# A minibinder at the sheet edge of elongation factor Ts

A tyrosine closes the target chain, placing an aromatic ring and a hydroxyl group beside a small β-sheet. The target was elongation factor Ts from Bacteroidales, possibly a single domain of it, and the binder was a 72-residue miniprotein. All structures and changes in binding described here were predicted by computation, and none was checked by experiment.

Target sequence: MAIALADIKKLRDMTSAGMMDCKKALEEAEGDFKRAVEILREKGKSTLAKRGDNETTQGAVLSRVNGGKAILVCLGCETDFVAATPDFKTLAASIADTAIAEFPADLEALKAAKAADGYSLDENITNQAGKTGEKHVLAY

Starting binder: NLELIIYMGEEPIRMIINEKELGKLSAKVEARIRKANEGEKIKILGISPSKDYITFEVERPDGKKEELKDKA

A model of the two together, with the target as the first chain:
């Protein structure tokens, strides 16, 4: 079964998953794009469920200011290794940037808000948890 | 002065704050998270800044809730 690079890139663009994970999901789905998206989402959800009792003992606290408004967000994870990665810091910054841009009323509205990449913050957090194998929690 | 929303827990924390105080608050929140990581296994439920103190509402592993005060 041949998995085209274009399909892998399309899946990556939709899910923010890594290229290898996208390739594996398409292979498991035997090329079925909708099935591959479900596989990636279930992996992320399975990681969060399996790690749900784990302590999120590391993380980042970010603030943003714009035009008389300010936000403060906390993104937690399990280890200082993940917290130090560029990918974690980029995700935390994306959350903060989205929060100050949209100024959502509560945490659920923030999680549902679309980041600059077009995916919701909840989707991006779920994908990051799947990539690292660590629980991630917004608002610690 | 800034209208601040802190996205924590089920209810956001809202307050008026200046930029200097926002920097102090952010640092105190980060410090409290680190203390929870290194010894005290607590869950932060809320943050209440005042002139003299920043009060953290916390839940301990046994489910008991408590207030911890850090000097501002």
């Amino acid at each position: 079964m041949a998995i085209a690079l274009a399909d892998i890139k399309k899946l990556r663009d939709m899910t923010s998953a890594g290229m290898m994970d996208c390739k594996k999901a398409l292979e498991e789905a035997e090329g079925d794009f909708k099935r591959a998206v479900e596989i990636l989402r279930e992996k992320g959800k399975s990681t969060l469920a399996k790690r749900g009792d784990n302590e999120t003992t590391q993380g980042a606290v970010l603030s943003r200011v714009n035009g008389g408004k300010a936000i403060l967000v906390c993104l937690g994870c399990e280890t200082d290794f993940v917290a130090a990665t560029p990918d974690f810091k980029t995700l935390a910054a994306s959350i903060a940037d989205t929060a100050i841009a949209e100024f959502p009323a509560d945490l659920e509205a923030l999680k549902a808000a679309k980041a600059a990449d077009g995916y919701s913050l909840d989707e991006n957090i779920t994908n990051q948890a799947g990539k690292t194998g660590e629980k991630h929690v917004l608002a610690y | 002065n800034l209208e601040l929303i802190i996205y924590m827990g089920e209810e956001p924390i809202r307050m008026i704050i200046n930029e200097k105080e926002l920097g102090k608050l952010s640092a105190k929140v980060e410090a409290r998270i680190r203390k929870a990581n290194e010894g005290e296994k607590i869950k932060i439920l809320g943050i209440s800044p005042s002139k003299d103190y920043i009060t953290f509402e916390v839940e301990r592993p046994d489910g008991k809730k408590e207030e911890l005060k850090d000097k501002a």

In the starting model, the binder's first strand paired with the target's sheet through backbone hydrogen bonds to Gly68, Ala70 and Leu72. Just beyond that strand, the binder's Tyr7 lay in a largely hydrophobic pocket. A binder helix crossed the sheet and ended near the terminal tyrosine, the target's Tyr140. Each mutant was made from the best design so far and compared with it.

## The paired strand

Predicted binding strength for the Leu4Phe mutant was about level with the starting design. The binder's Leu4 rested against the target's Ala70 and Ile71, and phenylalanine also reached Leu72. Contacts along the binder helix were both gained and lost. This nonpolar patch apparently accepted either hydrophobic side chain, and leucine was retained.

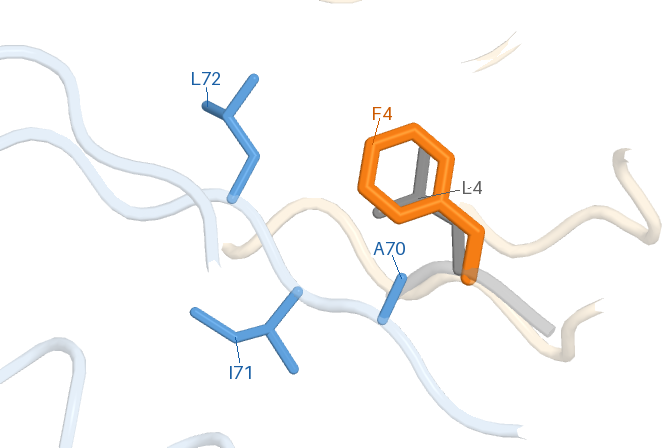
Leu4Phe, with the old side chain in gray, the new one in orange and the target's Ala70, Ile71 and Leu72 in blue. Only one of the repeated predictions is pictured each time, with dashes for its possible hydrogen bonds; the discussion ignores those that don't recur across predictions.

The short version for Leu2Asp was no real change in predicted binding. Leucine, near the start of the strand, touched the target's Val65, Gly68 and Ala70, whereas aspartate touched Gly68 and Lys69. A negative charge near that lysine may have offset the lost hydrophobic contact, although no salt bridge appeared. The substitution was set aside.

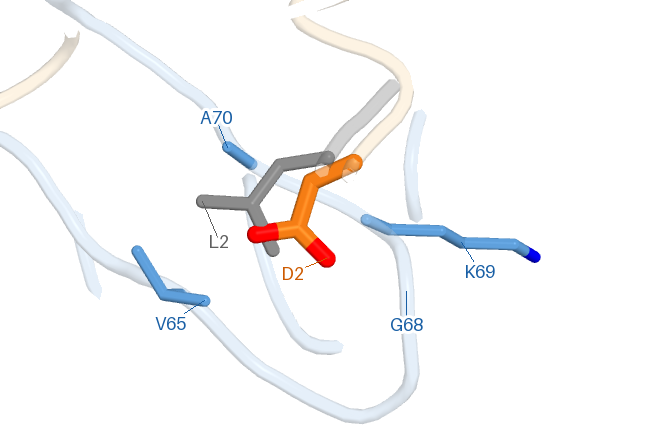
Leu2Asp beside the target's Val65, Gly68, Lys69 and Ala70.

With Glu3His, Ile6Val and Ile33Val together, computed affinity was neither gained nor lost, and none was kept. Histidine gave up contact with the target's Phe103 but preserved the strand pairing, which uses main-chain atoms. Val6 still met the target's Leu72, and Val33, in the helix, met Cys74 as well as Tyr140. The binder's Asn37 lost its hold on the target's Thr57.

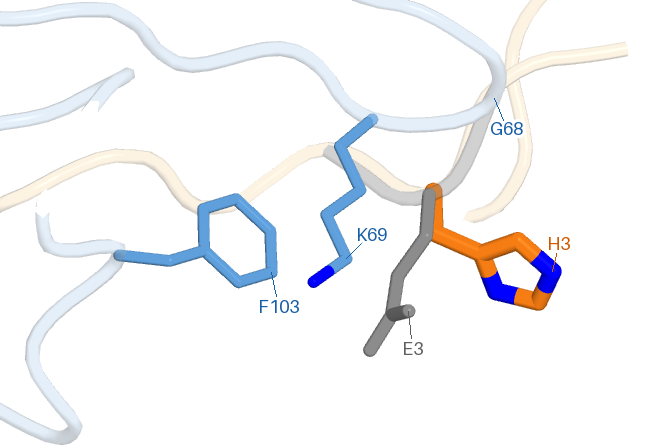
Glu3His with the target's Gly68, Lys69 and Phe103.

## The end of the helix

When Asn1Gln, Pro12Ala and Asn37Tyr were applied, the modelled association remained about as strong. Position 1 only grazed the target either way, and the loop residue Ala12 loosened proline's contact with the target's Asp106. Near the end of the helix, Asn37 had hydrogen-bonded to the target's Thr57 backbone and Tyr140. Tyrosine instead spread across Thr56 to Gly59, Cys74 and Tyr140. The broader footprint brought no net benefit in this combination, and the starting design stood.

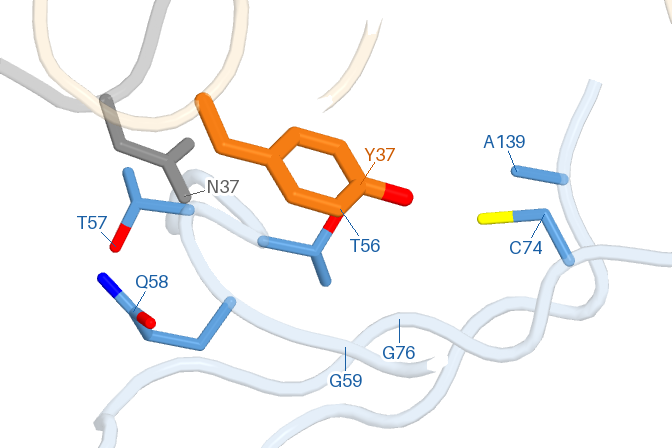
Asn37Tyr among the target's Thr56 to Gly59, Cys74, Gly76 and Ala139.

What happened with Asn37Met alone was that predicted binding went up. Methionine surrendered asparagine's hydrogen bonds and settled against the target's Thr57, Gln58, Cys74 and Tyr140, while the binder's Val29 moved from the target's Val61 to Leu72. Interface hydrogen bonds must repay the cost of shedding water, so a flexible, nonpolar chain may have filled this space more profitably. This mutant became the best design so far.

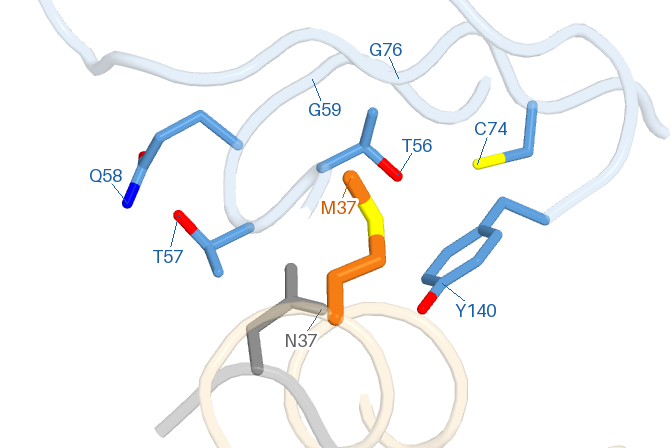
Asn37Met near the target's Thr57, Gln58, Cys74 and Tyr140, with the old binder laid onto the new pose.

Binding strength for Ile42Tyr seemed, in the prediction, level with the Met37 design. Ile42, in the loop after the helix, had no stable contact with the target. The mutant formed a backbone hydrogen bond from this position to the target's Tyr140, which the binder's Ile33 also touched again. These additions made no evident difference, and the substitution was not adopted.

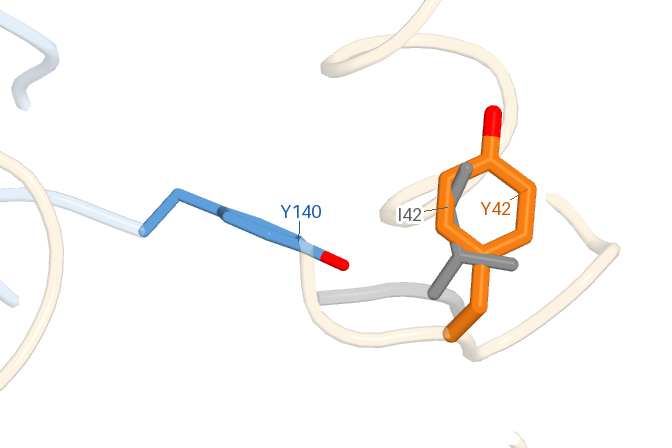
Ile42Tyr next to the target's Tyr140.

## The pocket and the face of the sheet

For Tyr7Thr, the verdict was much worse predicted binding. The binder's Tyr7 had nestled among the target's Ile71, Val73, Pro104, Asp106, Leu107 and Leu110, hydrogen-bonding to the backbones of Leu72 and Pro104. With threonine, the binder could not be placed reliably at all. A short side chain presumably could neither fill the pocket nor reach Pro104, so tyrosine stayed as the apparent anchor.

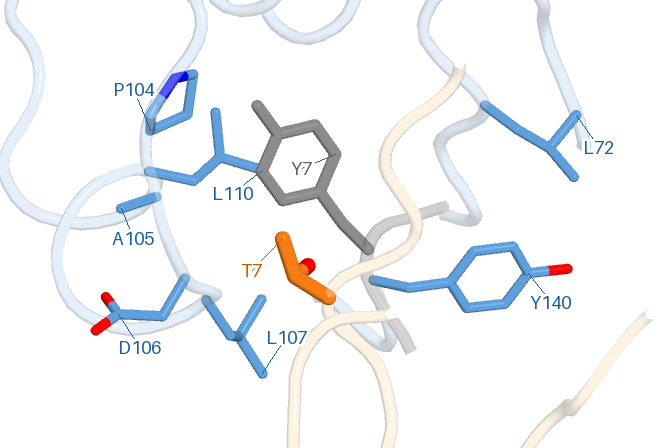
Tyr7Thr at the pocket, with the target's Leu72, Pro104, Asp106, Leu107 and Leu110.

As a result of Glu30Arg, expected affinity hardly moved. Both side chains at this helix position leaned on the target's Val61. Indifference to a charge reversal suggested that the contact came from the hydrocarbon stem they share. Glutamate remained.

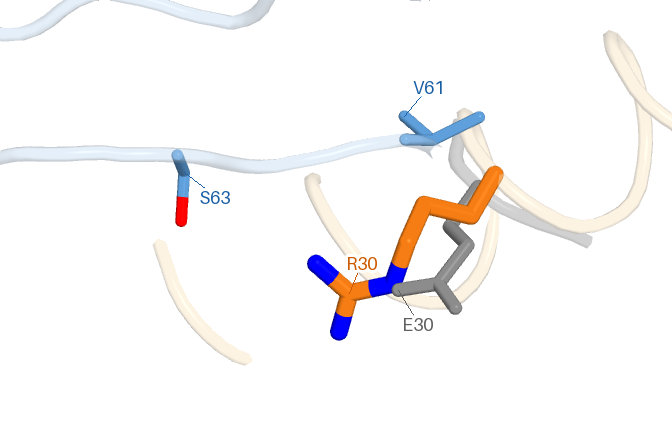
Glu30Arg near the target's Val61 and Ser63.

Once Met8Leu was introduced, the interaction was predicted to strengthen. Met8, next to the binder's pocket tyrosine, had only brushed the target's Ala139 and Tyr140. Leucine sat firmly against Tyr140, where the binder's Ile33 regained contact and Ile44 added a backbone hydrogen bond, although a salt bridge from the binder's Lys41 to the target's Glu55 was lost. The compact, branched side chain probably fitted the ring better. Leu8 was carried forward with Met37.

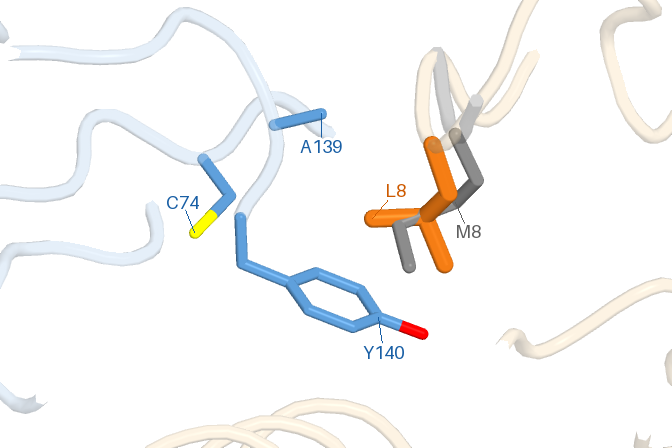
Met8Leu with the target's Cys74, Ala139 and Tyr140.

With Leu8Phe, computed binding went down. Phenylalanine left the target's Tyr140 for Leu72 and Cys74, and the binder's Val29 lost its own contact with Leu72. Since leucine outperformed both methionine and phenylalanine, shape seemed to matter more here than hydrophobicity alone. Leucine was kept.

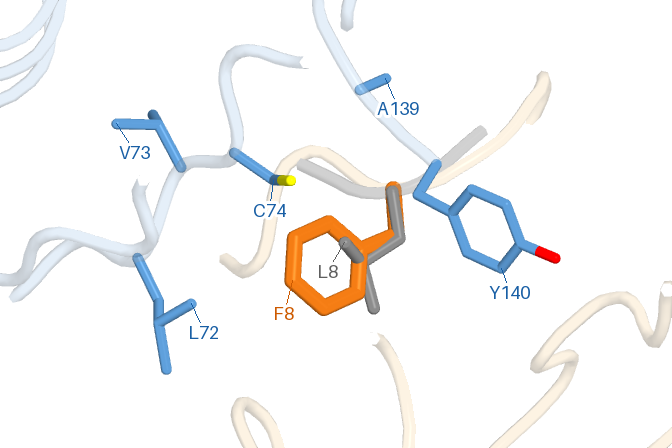
Leu8Phe among the target's Leu72, Val73, Cys74, Ala139 and Tyr140.

## Along the helix

The mutant combining Leu22Lys, Ile33Val and Arg34Lys had lower predicted binding strength than the best design so far and was discarded. In the helix, Leu22 had skimmed the target's Val65 and Ala70, Ile33 had touched Val61 and Tyr140, and Arg34 had hydrogen-bonded to the Gly59 backbone. No replacement held a lasting contact. The pose shifted, separating the binder's Tyr7 from the target's Leu107 and its Leu8 from Tyr140. Val33 had been tolerated in an earlier combination, and the blame could not be assigned to one substitution.

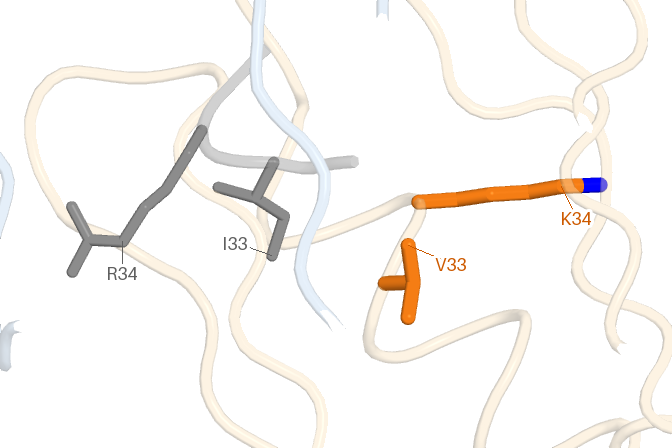
Ile33Val and Arg34Lys, with the old binder laid onto the new pose and no target residue close enough to be drawn.

For Met37Asn, Glu38Lys and Asp62Asn, the prediction was, in short, poorer binding, so the mutant was dropped. The restored asparagine touched only the target's Thr57, giving up Gln58 and Tyr140. Lys38 lost glutamate's faint contact with Thr57 and Gln58, and binder position 62 stayed clear of the target. The result agreed with the earlier preference for methionine, without isolating it.

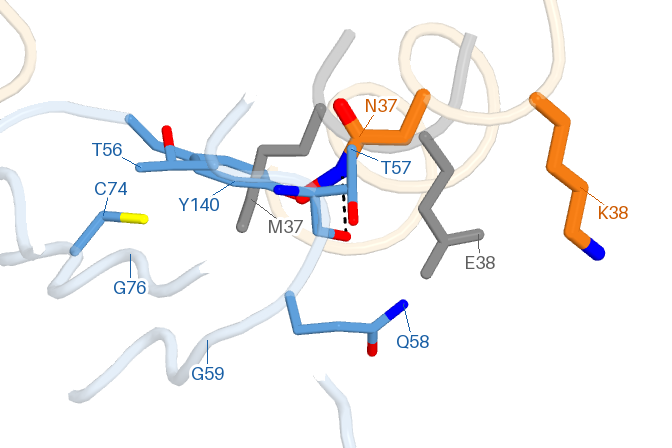
Met37Asn and Glu38Lys near the target's Thr56 to Gly59, Cys74 and Tyr140.

Ile33Phe led to a loss of modelled affinity. Isoleucine had spanned the target's Val61 and Tyr140, whereas phenylalanine met Val61 and Cys74. The binder's Ala36 and Met37 also parted from Tyr140, and Arg34 lost its bond to the target's Gly59. The ring was probably too bulky to let the helix lie flat, and isoleucine was retained.

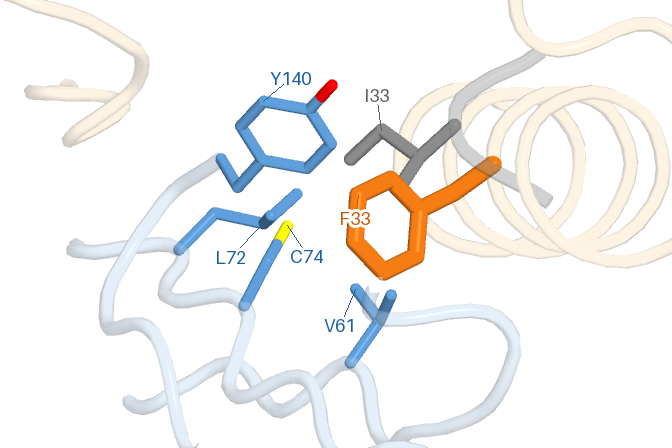
Ile33Phe among the target's Val61, Leu72, Cys74 and Tyr140.

## Strands, loops and helix together

When Leu4Arg, Arg14Met and Glu19Gln were applied, binding was predicted to weaken sharply, and no trustworthy pose emerged. Arginine brought a charge to the position that had covered the target's Ala70 and Ile71. Methionine, in the second strand, could not reproduce Arg14's side-chain hydrogen bond to the target's Ala105 backbone. Either seemed a likelier cause than the change at Glu19, which had only grazed the target's Val65. None was kept.

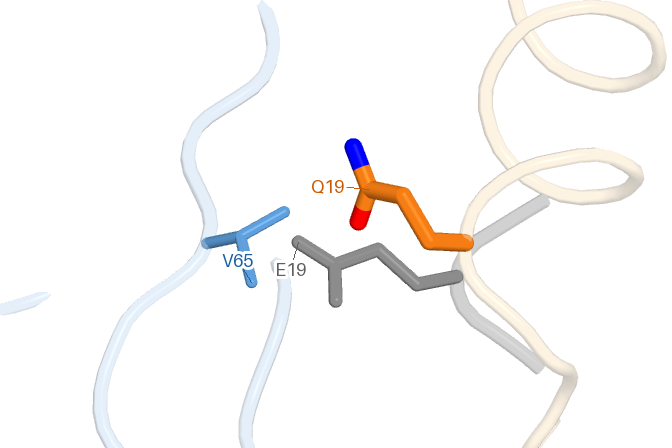
Glu19Gln near the target's Val65, with the mutant laid onto the earlier design's pose.

With Glu3Asp, Met37Lys and Ile44Tyr, expected binding went steeply down. Asp3 preserved the strand pairing but lost the target's Phe103, as His3 had without evident harm. Lys37 abandoned the target's Thr57, Gln58 and Tyr140. In the third strand, Tyr44 lost both the side-chain contact and the backbone hydrogen bond that isoleucine had made with Tyr140. Disruption around that ring was the more plausible explanation, and the mutant was rejected.

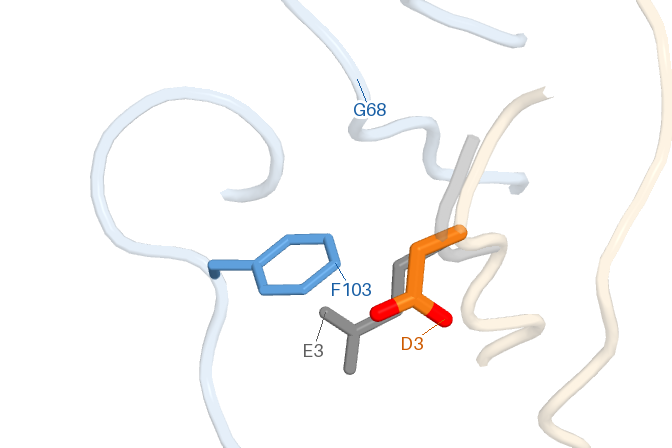
Glu3Asp with the target's Gly68 and Phe103.

Predicted binding strength for the Leu2Tyr, Ser26Leu and Glu38Arg mutant was higher than for the best design so far. Tyr2 kept the target's Val65 and Gly68 and exchanged Ala70 for Lys69. In the helix, Leu26 pressed against the target's Ser63 and Leu72, which serine had scarcely reached, and Leu22 settled onto Val65 and Ala70. Arg38 remained as marginal as glutamate. Fuller hydrophobic coverage of the sheet may have helped, but no substitution was tested alone. All three were carried forward.

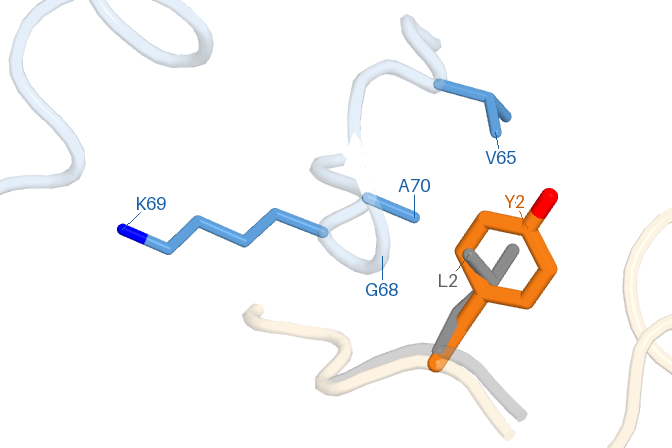
Leu2Tyr beside the target's Val65, Gly68, Lys69 and Ala70.

The outcome for Pro12Arg, Arg14Pro and Met37His was far worse predicted binding, with no dependable pose. The mutant gave up the residues through which the binder had met the target's Asp106, bonded to Ala105 and filled the space beside Tyr140. Proline also lacks a backbone amide hydrogen and may have distorted the second strand. The causes could not be separated, and the mutant was abandoned.

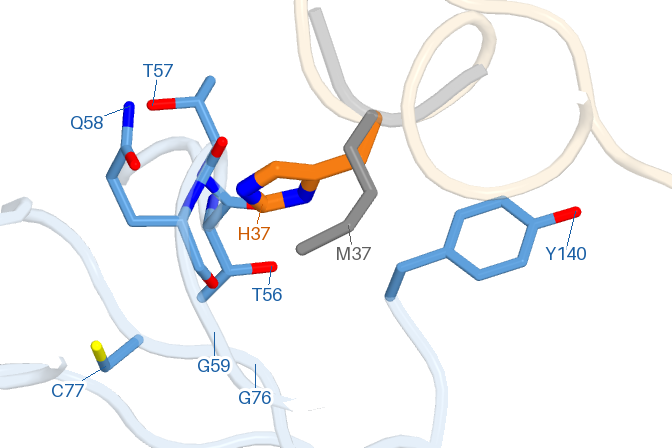
Met37His near the target's Thr56 to Gly59 and Tyr140, with the mutant laid onto the earlier design's pose.

As a result of Val29Thr, Ile42Tyr and Ala72Asn, computed affinity rose, and all three were kept. Threonine, similar in shape to valine, maintained the helix contact with the target's Leu72. Tyr42 only brushed the target's Tyr140, losing the backbone hydrogen bond that Ile42 had made in this background. The binder's terminal residue had no steady contact before or after. The contacts did not explain the gain.

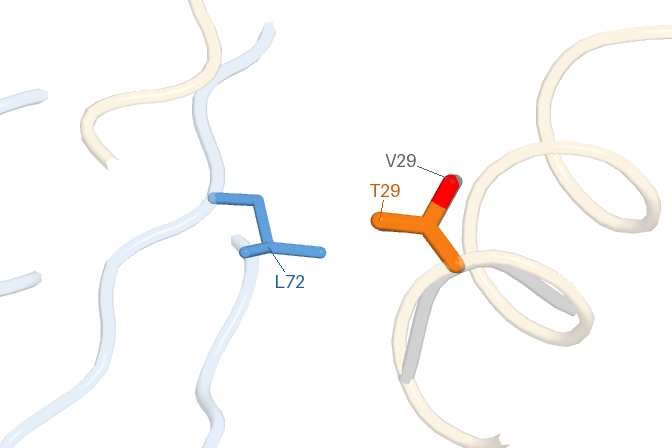
Val29Thr against the target's Leu72.

## The whole interface

This last mutant was the best overall, with a confidently modelled interface and far better predicted binding than the start. It carried Leu2Tyr, Met8Leu, Ser26Leu, Val29Thr, Asn37Met, Glu38Arg, Ile42Tyr and Ala72Asn.

Final binder: NYELIIYLGEEPIRMIINEKELGKLLAKTEARIRKAMRGEKYKILGISPSKDYITFEVERPDGKKEELKDKN

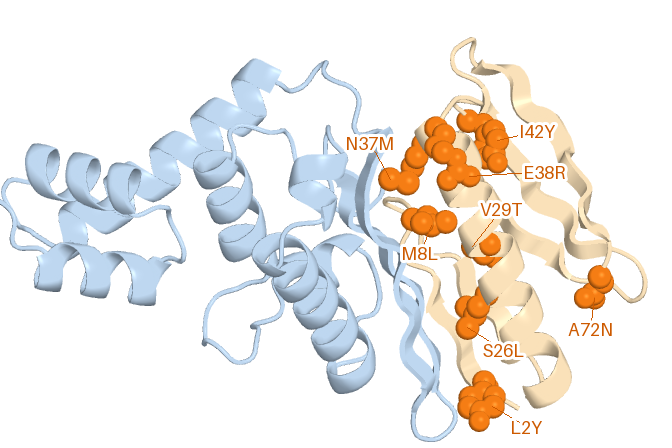
The final complex, with the target in pale blue, the binder in pale orange and side chains that differ from the start as orange spheres.

The predictions favored a binder strand paired with the target's Gly68, Ala70 and Leu72, with a hydrophobic residue at binder position 4 and tyrosine at 7 to fill the pocket and bond to Pro104. Around the target's Tyr140, they favored closely fitting nonpolar side chains: leucine at 8, methionine at 37 and isoleucine at 33. On evidence from combined substitutions only, they also supported Ile44, leucines at 22 and 26 over the sheet, and arginines at 14 and 34 to reach the target's backbone. Positions 2 and 30 were permissive.

The predictions argued against shrinking Tyr7 or placing phenylalanine at 8 or 33. Less directly, they disfavored charge at 4, 22 or 37 and proline at 14. Around the terminal tyrosine, modelled binding rewarded fit more than bulk.